Mutating a minibinder against a Thermanaerothrix ArsR-type protein

The starting design is a helical minibinder of 76 residues that rests its first and third helices, along with some loop residues, against an HTH arsR-type domain-containing protein from Thermanaerothrix.

Target sequence: MNENSAFTDPYDSLAALFRALSHPARLAILEVLREGEACVCHIETLLGLRQAYVSQQLMLLRQSRLVSMRRQGWNVFYYISDPRVFEVLDQARAMLPAPLPPLPRTPASQCTCPKCRIAPQMQ

Starting design: SEEELEELALKYEAEFEEAMPFGLNDLFNEYRKKNGLEAVDPDDVDVEELEEYYQKVKKEFIKEMMEKYKKKLEEQ

Here is the predicted structure of the unmutated complex.
Amino acid sequence: MNENSAFTDPYDSLAALFRALSHPARLAILEVLREGEACVCHIETLLGLRQAYVSQQLMLLRQSRLVSMRRQGWNVFYYISDPRVFEVLDQARAMLPAPLPPLPRTPASQCTCPKCRIAPQMQ
Amino acid sequence: SEEELEELALKYEAEFEEAMPFGLNDLFNEYRKKNGLEAVDPDDVDVEELEEYYQKVKKEFIKEMMEKYKKKLEEQ
Repeated sequence: MNENSAFTDPYDSLAALFRALSHPARLAILEVLREGEACVCHIETLLGLRQAYVSQQLMLLRQSRLVSMRRQGWNVFYYISDPRVFEVLDQARAMLPAPLPPLPRTPASQCTCPKCRIAPQMQ
Repeated sequence: SEEELEELALKYEAEFEEAMPFGLNDLFNEYRKKNGLEAVDPDDVDVEELEEYYQKVKKEFIKEMMEKYKKKLEEQ
């Protein structure tokens, strides 16, 4: 808790949201998840990132409540908690002088990683 | 059976992934301190060093859980 009850204190939560968004890897992960849920290995493959790093970034996104997880069988899948984040990101993107290059886009159903190809049945 | 052990290992891997990220930064920095290195901010971490640590801890977790399960069966 902040010991100073300054007029700016109400903005702490908004600042925390923007801190969570203020990292290239986390932004890229959110874009992967825009199209649907994914497991860590799918995100690793699409973005060319190591597993521990992806897991760390996903934890930061979960702590900010931008991403949630669920278990299905023995797989862990991540998904967007609040799709309104993309309204924010799309407006911020419009402020840039040039469009961002596209990310590779392979749906989980077409991913060749073992966990995506062996997706467990819904309970 | 071997099939049951494989499923159990997958279970423990999912448990590791669900739980470990919440403690990963603190544990990694404790590990670095033991090796005479300073703590690092998650945004400044050496990605390959973190990966090596993570995979080592994951393998050890799964191994320990599998060994405890096998011991439990032998006691029956």

Along binder helix 1, L10 and K11 lie against target W74, E17 hydrogen-bonds to target Y78, and E18 forms a salt bridge with target R71. Binder helix 3 meets the target stretch from R50 to Q56, while the binder's loop residue D43 pairs with target R26.

All structures and binding outcomes here are computer predictions, not measurements. Each mutant is compared with the parent sequence, the best design so far, from which it is made.

1. Binder L50 touches target A52 and Q56, while binder E51 forms a salt bridge with target R50 and hydrogen-bonds to the backbone of target Q51 and A52. What does L50R/E51Q, in helix 3, do?

Result: Predicted binding is greatly reduced, and the model cannot place the binder reliably. Removing a negative charge and adding a positive one near target R50 may be responsible, though the two effects cannot be separated.

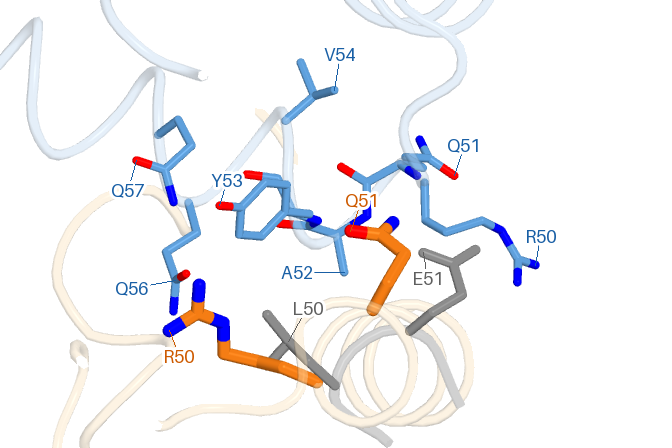
L50R/E51Q is laid onto the parent's pose near target R50, Q51, A52 and Q56, with old side chains gray, new ones orange and target residues blue. These views use one predicted model apiece and draw its polar contacts as dashes; the text goes by what most predictions agree on, which may be fewer bonds.

2. In helix 1, binder E18 touches target M69 and pairs with target R71. How does E18M fare?

Result: Predicted binding is essentially unchanged, and the parent sequence stays. Methionine lies against target M69, R71 and V76, while binder D43 loses contact with target H23. The added packing plausibly offsets the lost salt bridge.

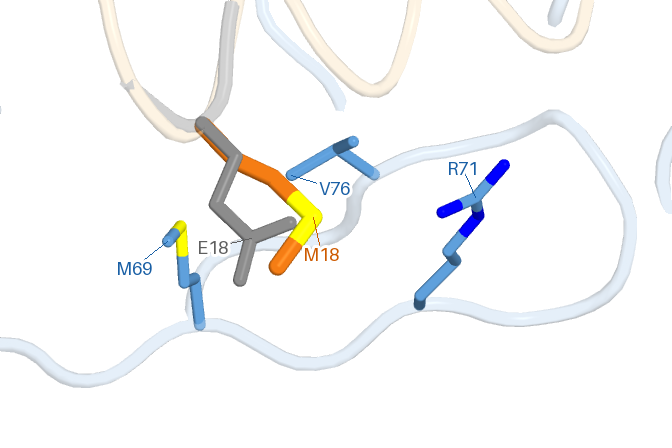
E18M is shown with target M69, R71 and V76.

3. Binder K11 in helix 1 rests on target W74, and binder Y69 in helix 3 has no consistent contact with the target. What follows from K11Y/Y69F?

Result: This mutant is a better predicted binder and becomes the parent sequence. Binder Y11 and A14 now meet target R71, while binder F22 leaves target M59. An aromatic ring against arginine may explain the gain, but a contribution from Y69F cannot be excluded.

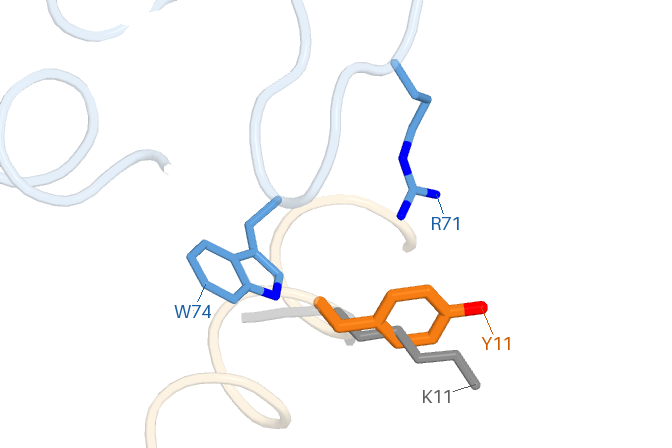
K11Y is shown with target R71 and W74.

4. Binder L10 touches target W74 and I118. Binder Y54, in helix 3, covers target Q51, A52 and S55 and hydrogen-bonds to the serine. How does L10Y/Y54S compare?

Result: It comes out far behind in the prediction, with no dependable binding arrangement. Losing the large ring at position 54 is a plausible cause, although this pair alone cannot show that.

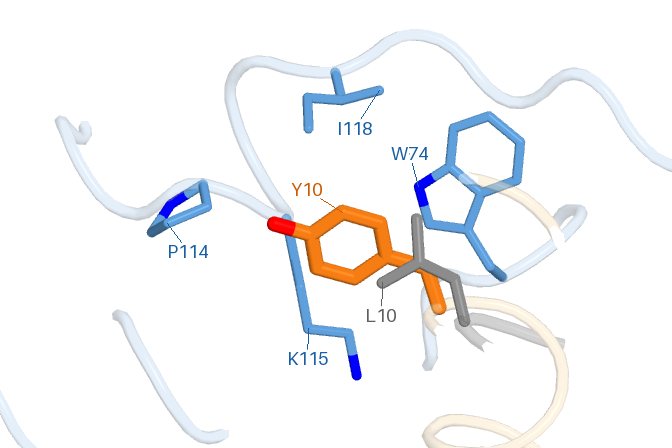
L10Y appears beside target W74, P114, K115 and I118.

5. Binder E13 in helix 1 grazes target Q51 and K115, and binder V47 in helix 3 sits against target R50 and Y53. What is the effect of E13R/V47I?

Result: The mutant is predicted to bind worse. Isoleucine keeps valine's partners and arginine only brushes target C41, but binder E17 loses its contacts with target V40 and V76 and its hydrogen bond to Y78. The arginine may disturb E17 from one helical turn away, or the larger isoleucine may fit less well.

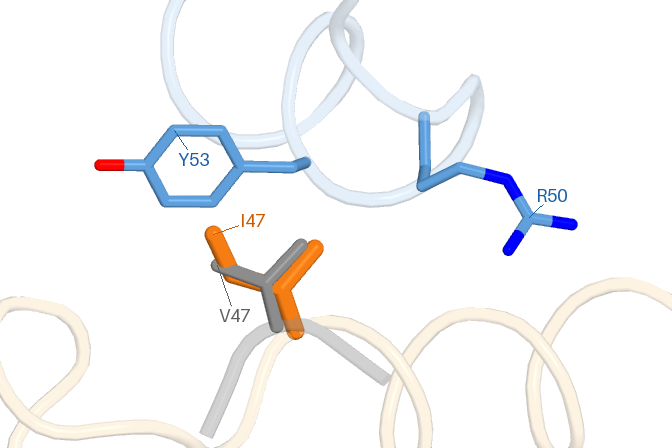
V47I is shown with target R50 and Y53.

6. Binder E7 in helix 1 lies against target W74, and binder K58 in helix 3 hydrogen-bonds to target Q51. What happens with E7L/K58H?

Result: It is much less likely to bind, by the model, and no reliable complex emerges. Histidine may lack the reach of lysine, but either mutation could be responsible.

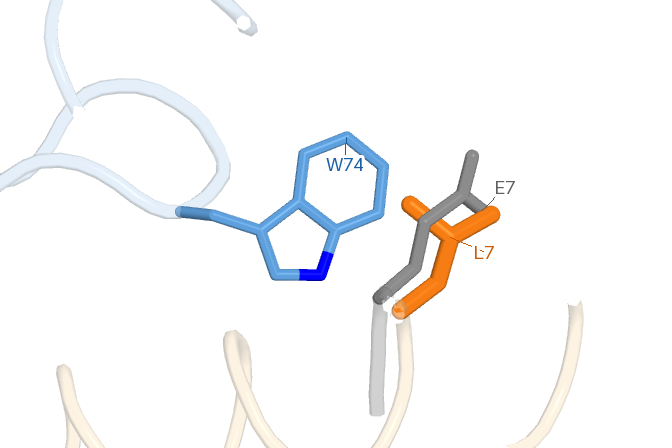
E7L is shown next to target W74.

7. With K11Y/Y69F in place, binder E18 still touches target M69 and forms its salt bridge with target R71. What does E18M do in this background?

Result: Predicted binding stays about level, so the mutation is not kept. Methionine contacts target M69 and V76, and binder E17 loses target V40. Nonpolar contact again seems an even trade for the charge pair.

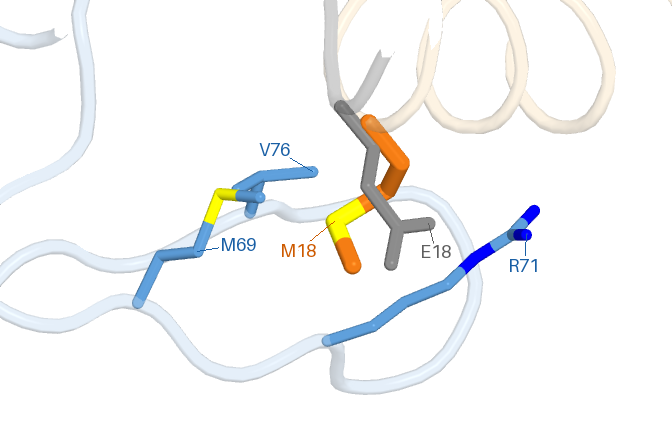
E18M appears among target M69, R71 and V76.

8. Binder F22, in the loop after helix 1, leans on target R62. How does F22D fare?

Result: It comes out about even in the prediction, leaving the parent sequence in place. Aspartate forms a salt bridge with target R62, which apparently serves as well as the ring's contact.

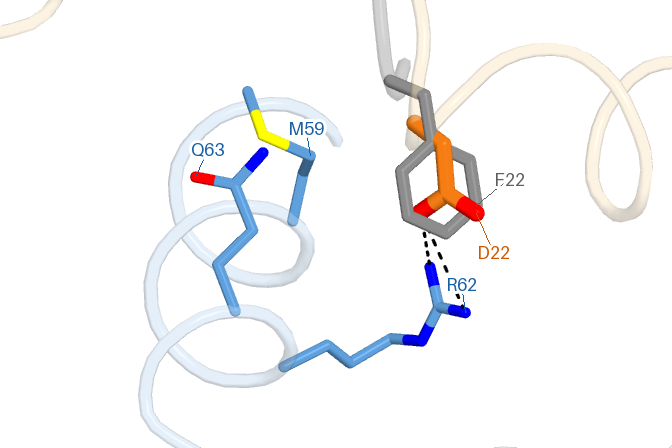
F22D is shown with target M59, R62 and Q63.

9. Binder Y54 spans target Q51, A52 and S55, with a hydrogen bond to the last. What does Y54S do alone?

Result: The mutant is a far poorer predicted binder. Serine makes only faint contact with target A52, and is probably too short to replace either the ring's packing or its hydrogen bond. This mutation could by itself account for the outcome of mutant 4.

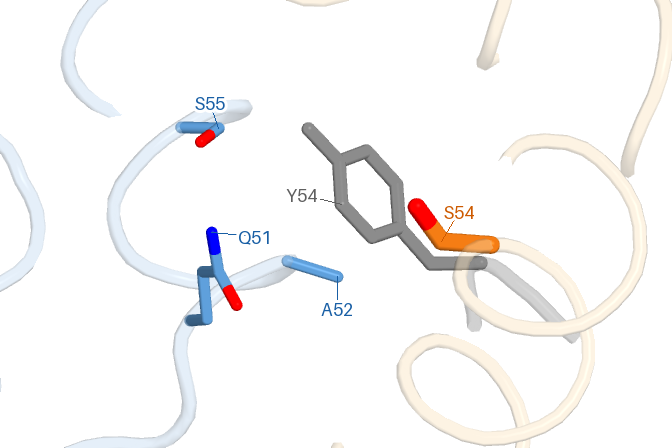
Y54S is shown with target Q51, A52 and S55.

10. Binder E17 touches target V40, V76 and Y78, hydrogen-bonds to that tyrosine and pairs with target K115. Binder L24, in helix 2, touches target Q56. What comes of E17K/L24F?

Result: Predicted binding falls sharply, and the binder's placement becomes uncertain. Lysine would put like charges together at target K115 and cannot accept a hydrogen bond, though the bulkier phenylalanine may also matter.

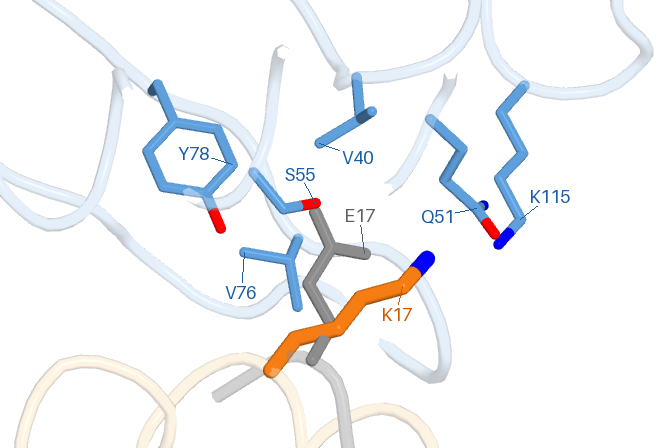
E17K appears with target V40, V76, Y78 and K115.

11. Binder E13 lightly contacts target Q51 and K115, while binder E17 engages target V40, V76, Y78 and K115. How does E13A/E17P compare?

Result: It is predicted to bind far worse, and the model settles on no trustworthy complex. Proline removes the carboxylate at position 17 and may bend helix 1. The share due to E13A is unknown.

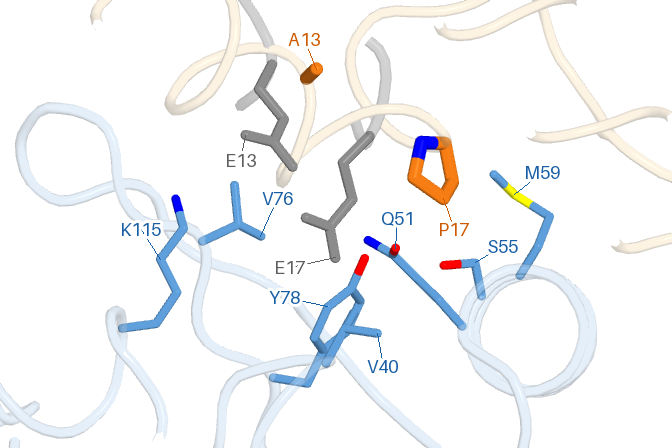
E13A/E17P is shown with target V40, Q51, V76, Y78 and K115.

12. Binder E51 pairs with target R50 and hydrogen-bonds to the backbone of target Q51 and A52. What is the effect of E51W?

Result: This mutant comes out far behind in the prediction, without a credible docked position. Glutamate probably suits this site because it both balances the arginine's charge and accepts hydrogen bonds from backbone amides at the start of a target helix. Tryptophan's side chain can do neither.

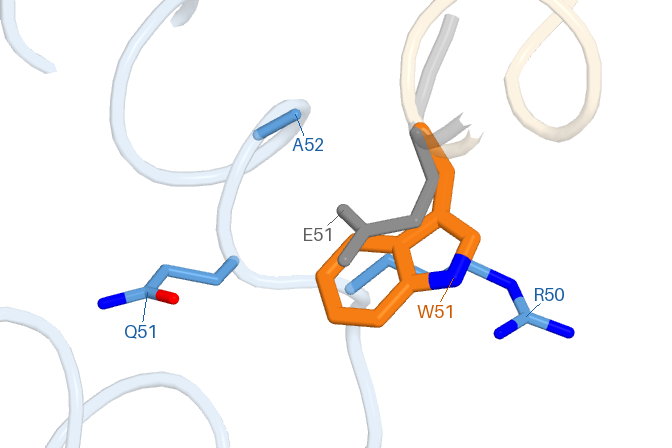
E51W is shown with target R50, Q51 and A52.

13. Binder L24 rests against target Q56, and binder E51 holds target R50 and the adjoining backbone. What happens with L24A/E51N?

Result: Predicted binding is greatly reduced, and no reliable interface remains to inspect. Asparagine is shorter than glutamate and uncharged. L24A may contribute, but the large loss in every mutant that replaces binder E51 suggests a need for its carboxylate.

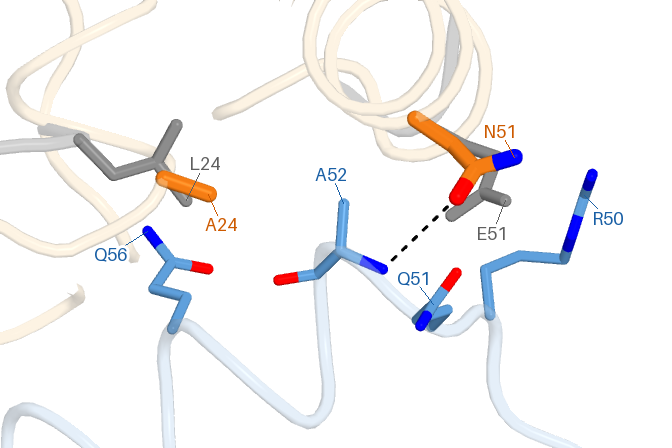
L24A/E51N appears with target R50, Q51, A52 and Q56.

14. Binder V47 contacts target R50 and Y53. How does V47L fare?

Result: It is a poorer predicted binder. Leucine keeps target Y53 but loses target R50, and the salt bridge from binder E51 to that arginine disappears. Compact valine may help position the arginine. A preference for its size would also fit mutant 5, although isoleucine keeps both contacts there.

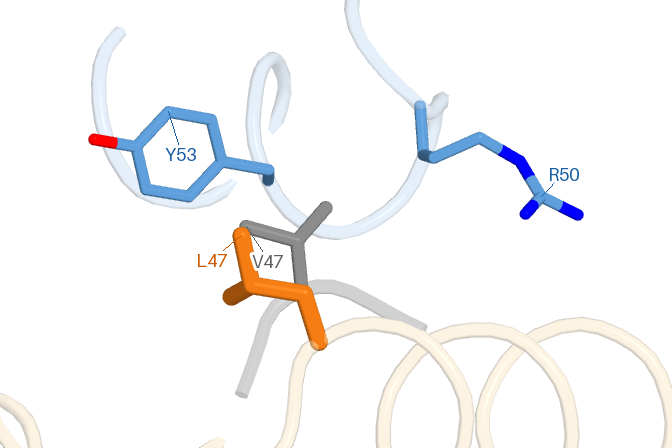
V47L is shown beside target R50 and Y53.

15. Binder E18 meets target M69 and pairs with target R71, while the binder's loop residue P42 skims target Q56 and Q57. What does E18R/P42W do?

Result: The mutant is less likely to bind, by the model. Arginine keeps only target M69, tryptophan lies on target Q56, and binder F22 regains target M59. Binder A14 and E17 lose target R71 and V76 respectively, and the salt bridge from binder D43 to target R26 breaks. Repulsion from target R71 and a displaced loop are both possible causes.

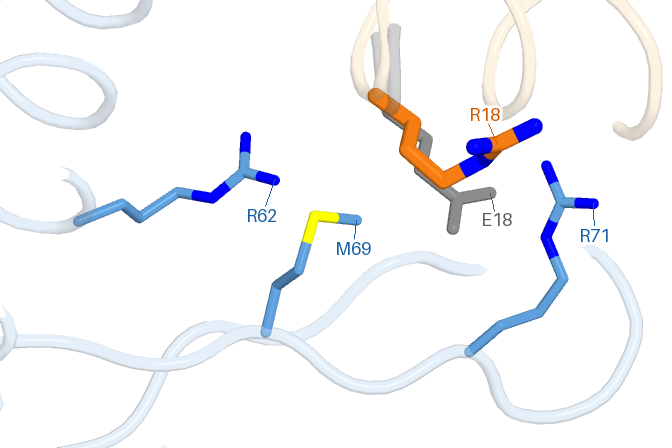
E18R is shown with target R62, M69 and R71.

16. Binder E18 contacts target M69 and R71, and binder F22 lies against target R62. What follows from E18M/F22E?

Result: Predicted binding is improved, and this becomes the parent sequence. Methionine nestles against target M69, R71 and V76, the new glutamate only grazes target M59 and Q63, and binder A14 loses target R71. Since E18M alone makes little difference, the gain seems to need F22E, by itself or in combination. The contacts do not clearly explain it, though the pair preserves a negative charge near the target's arginines.

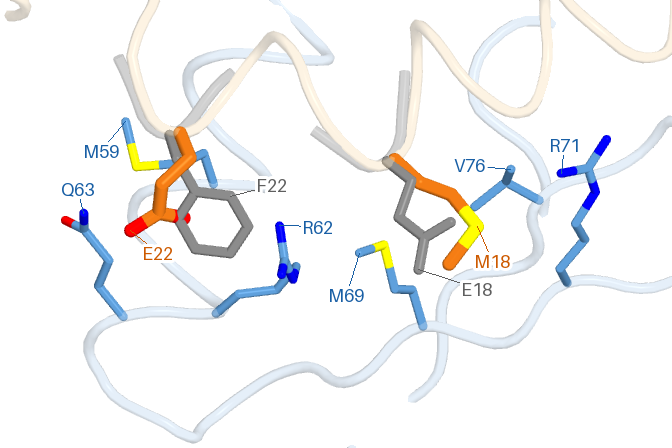
E18M/F22E appears with target M59, R62, Q63, M69, R71 and V76.

17. Binder L10 touches target W74 and I118, and binder Y54 covers target Q51, A52 and S55, hydrogen-bonding to the serine. How does L10R/Y54F compare?

Result: It comes out behind in the prediction. Phenylalanine keeps the ring contacts without the hydrogen bond, arginine keeps target W74 without I118, and binder E22 gains a salt bridge to target R62. Either the missing hydroxyl or the lost leucine packing could explain the decline.

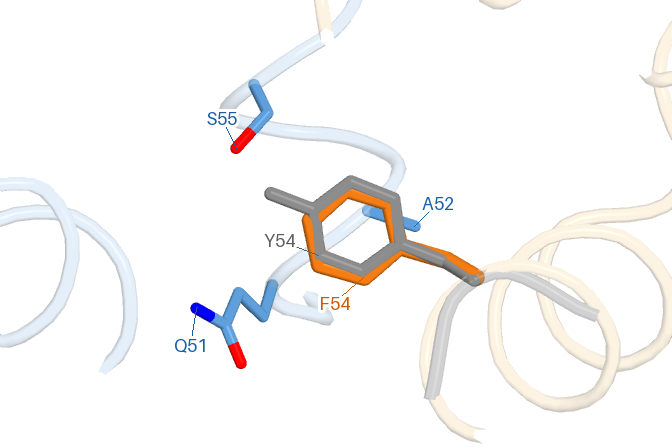
Y54F is shown with target Q51, A52 and S55.

18. Binder P21, at the end of helix 1, sits against target S55 and M59. What is the effect of P21A?

Result: The mutant is predicted to bind better and becomes the parent sequence. Alanine touches target M69 and makes a backbone hydrogen bond to target R62. Binder E22 pairs with that arginine, and binder L24 and N25 gain target S55 and M59 respectively, while binder E48 loses some contact with target R50. Removing proline's constraint probably lets this segment settle more snugly.

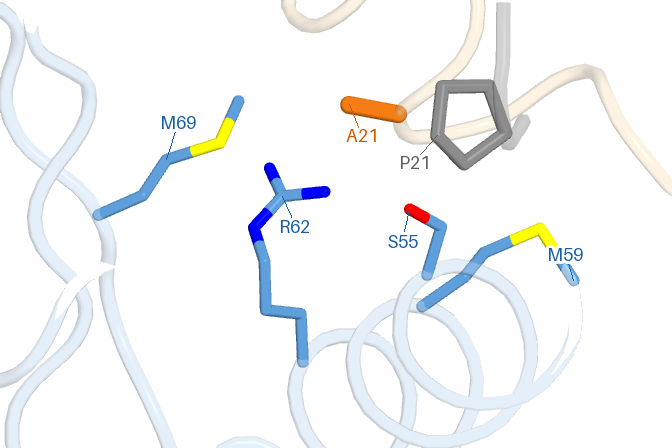
P21A is shown with target S55, M59, R62 and M69.

The best design carries K11Y/E18M/P21A/F22E/Y69F. It is a far better predicted binder than the starting design, and its interface is modelled with confidence.

Final design: SEEELEELALYYEAEFEMAMAEGLNDLFNEYRKKNGLEAVDPDDVDVEELEEYYQKVKKEFIKEMMEKFKKKLEEQ

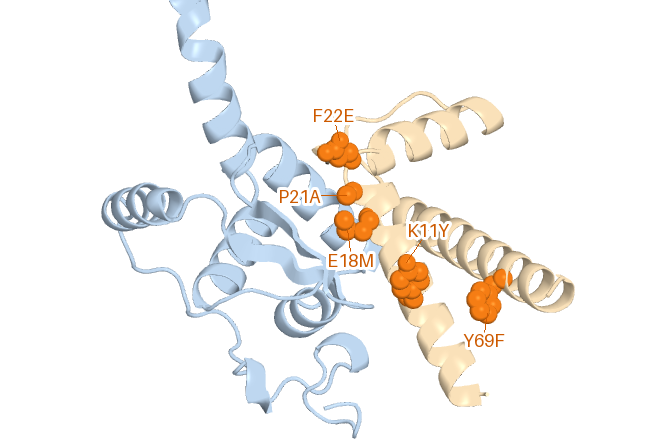
The whole final complex shows the target in pale blue and the binder in pale orange, with side chains that differ from the start as orange spheres.

On binder helix 3, the predictions favor glutamate at 51, for target R50 and the neighboring backbone, a large ring at 54, and compact valine at 47. Single mutations support all three. Tyrosine is the safest ring, although its hydrogen bond to target S55 is absent from the final model. Binder L50 and K58 are worth keeping, on the weaker evidence of paired mutations.

On binder helix 1 and the following loop, the predictions favor alanine over proline at 21, and methionine at 18 together with glutamate at 22, facing target M69 and R62 respectively. Paired mutations also point to glutamate at 17 for target Y78, leucine at 10 for target W74, and tyrosine at 11 for target R71.

The changes to avoid are replacing binder E51, shrinking Y54, enlarging V47 and probably placing proline within helix 1. Every mutant that adds arginine or lysine is also predicted to bind worse. Each carries a second mutation, but the pattern suits a target surface rich in positive charge, where the predictions favor acidic side chains set among closely fitting nonpolar ones.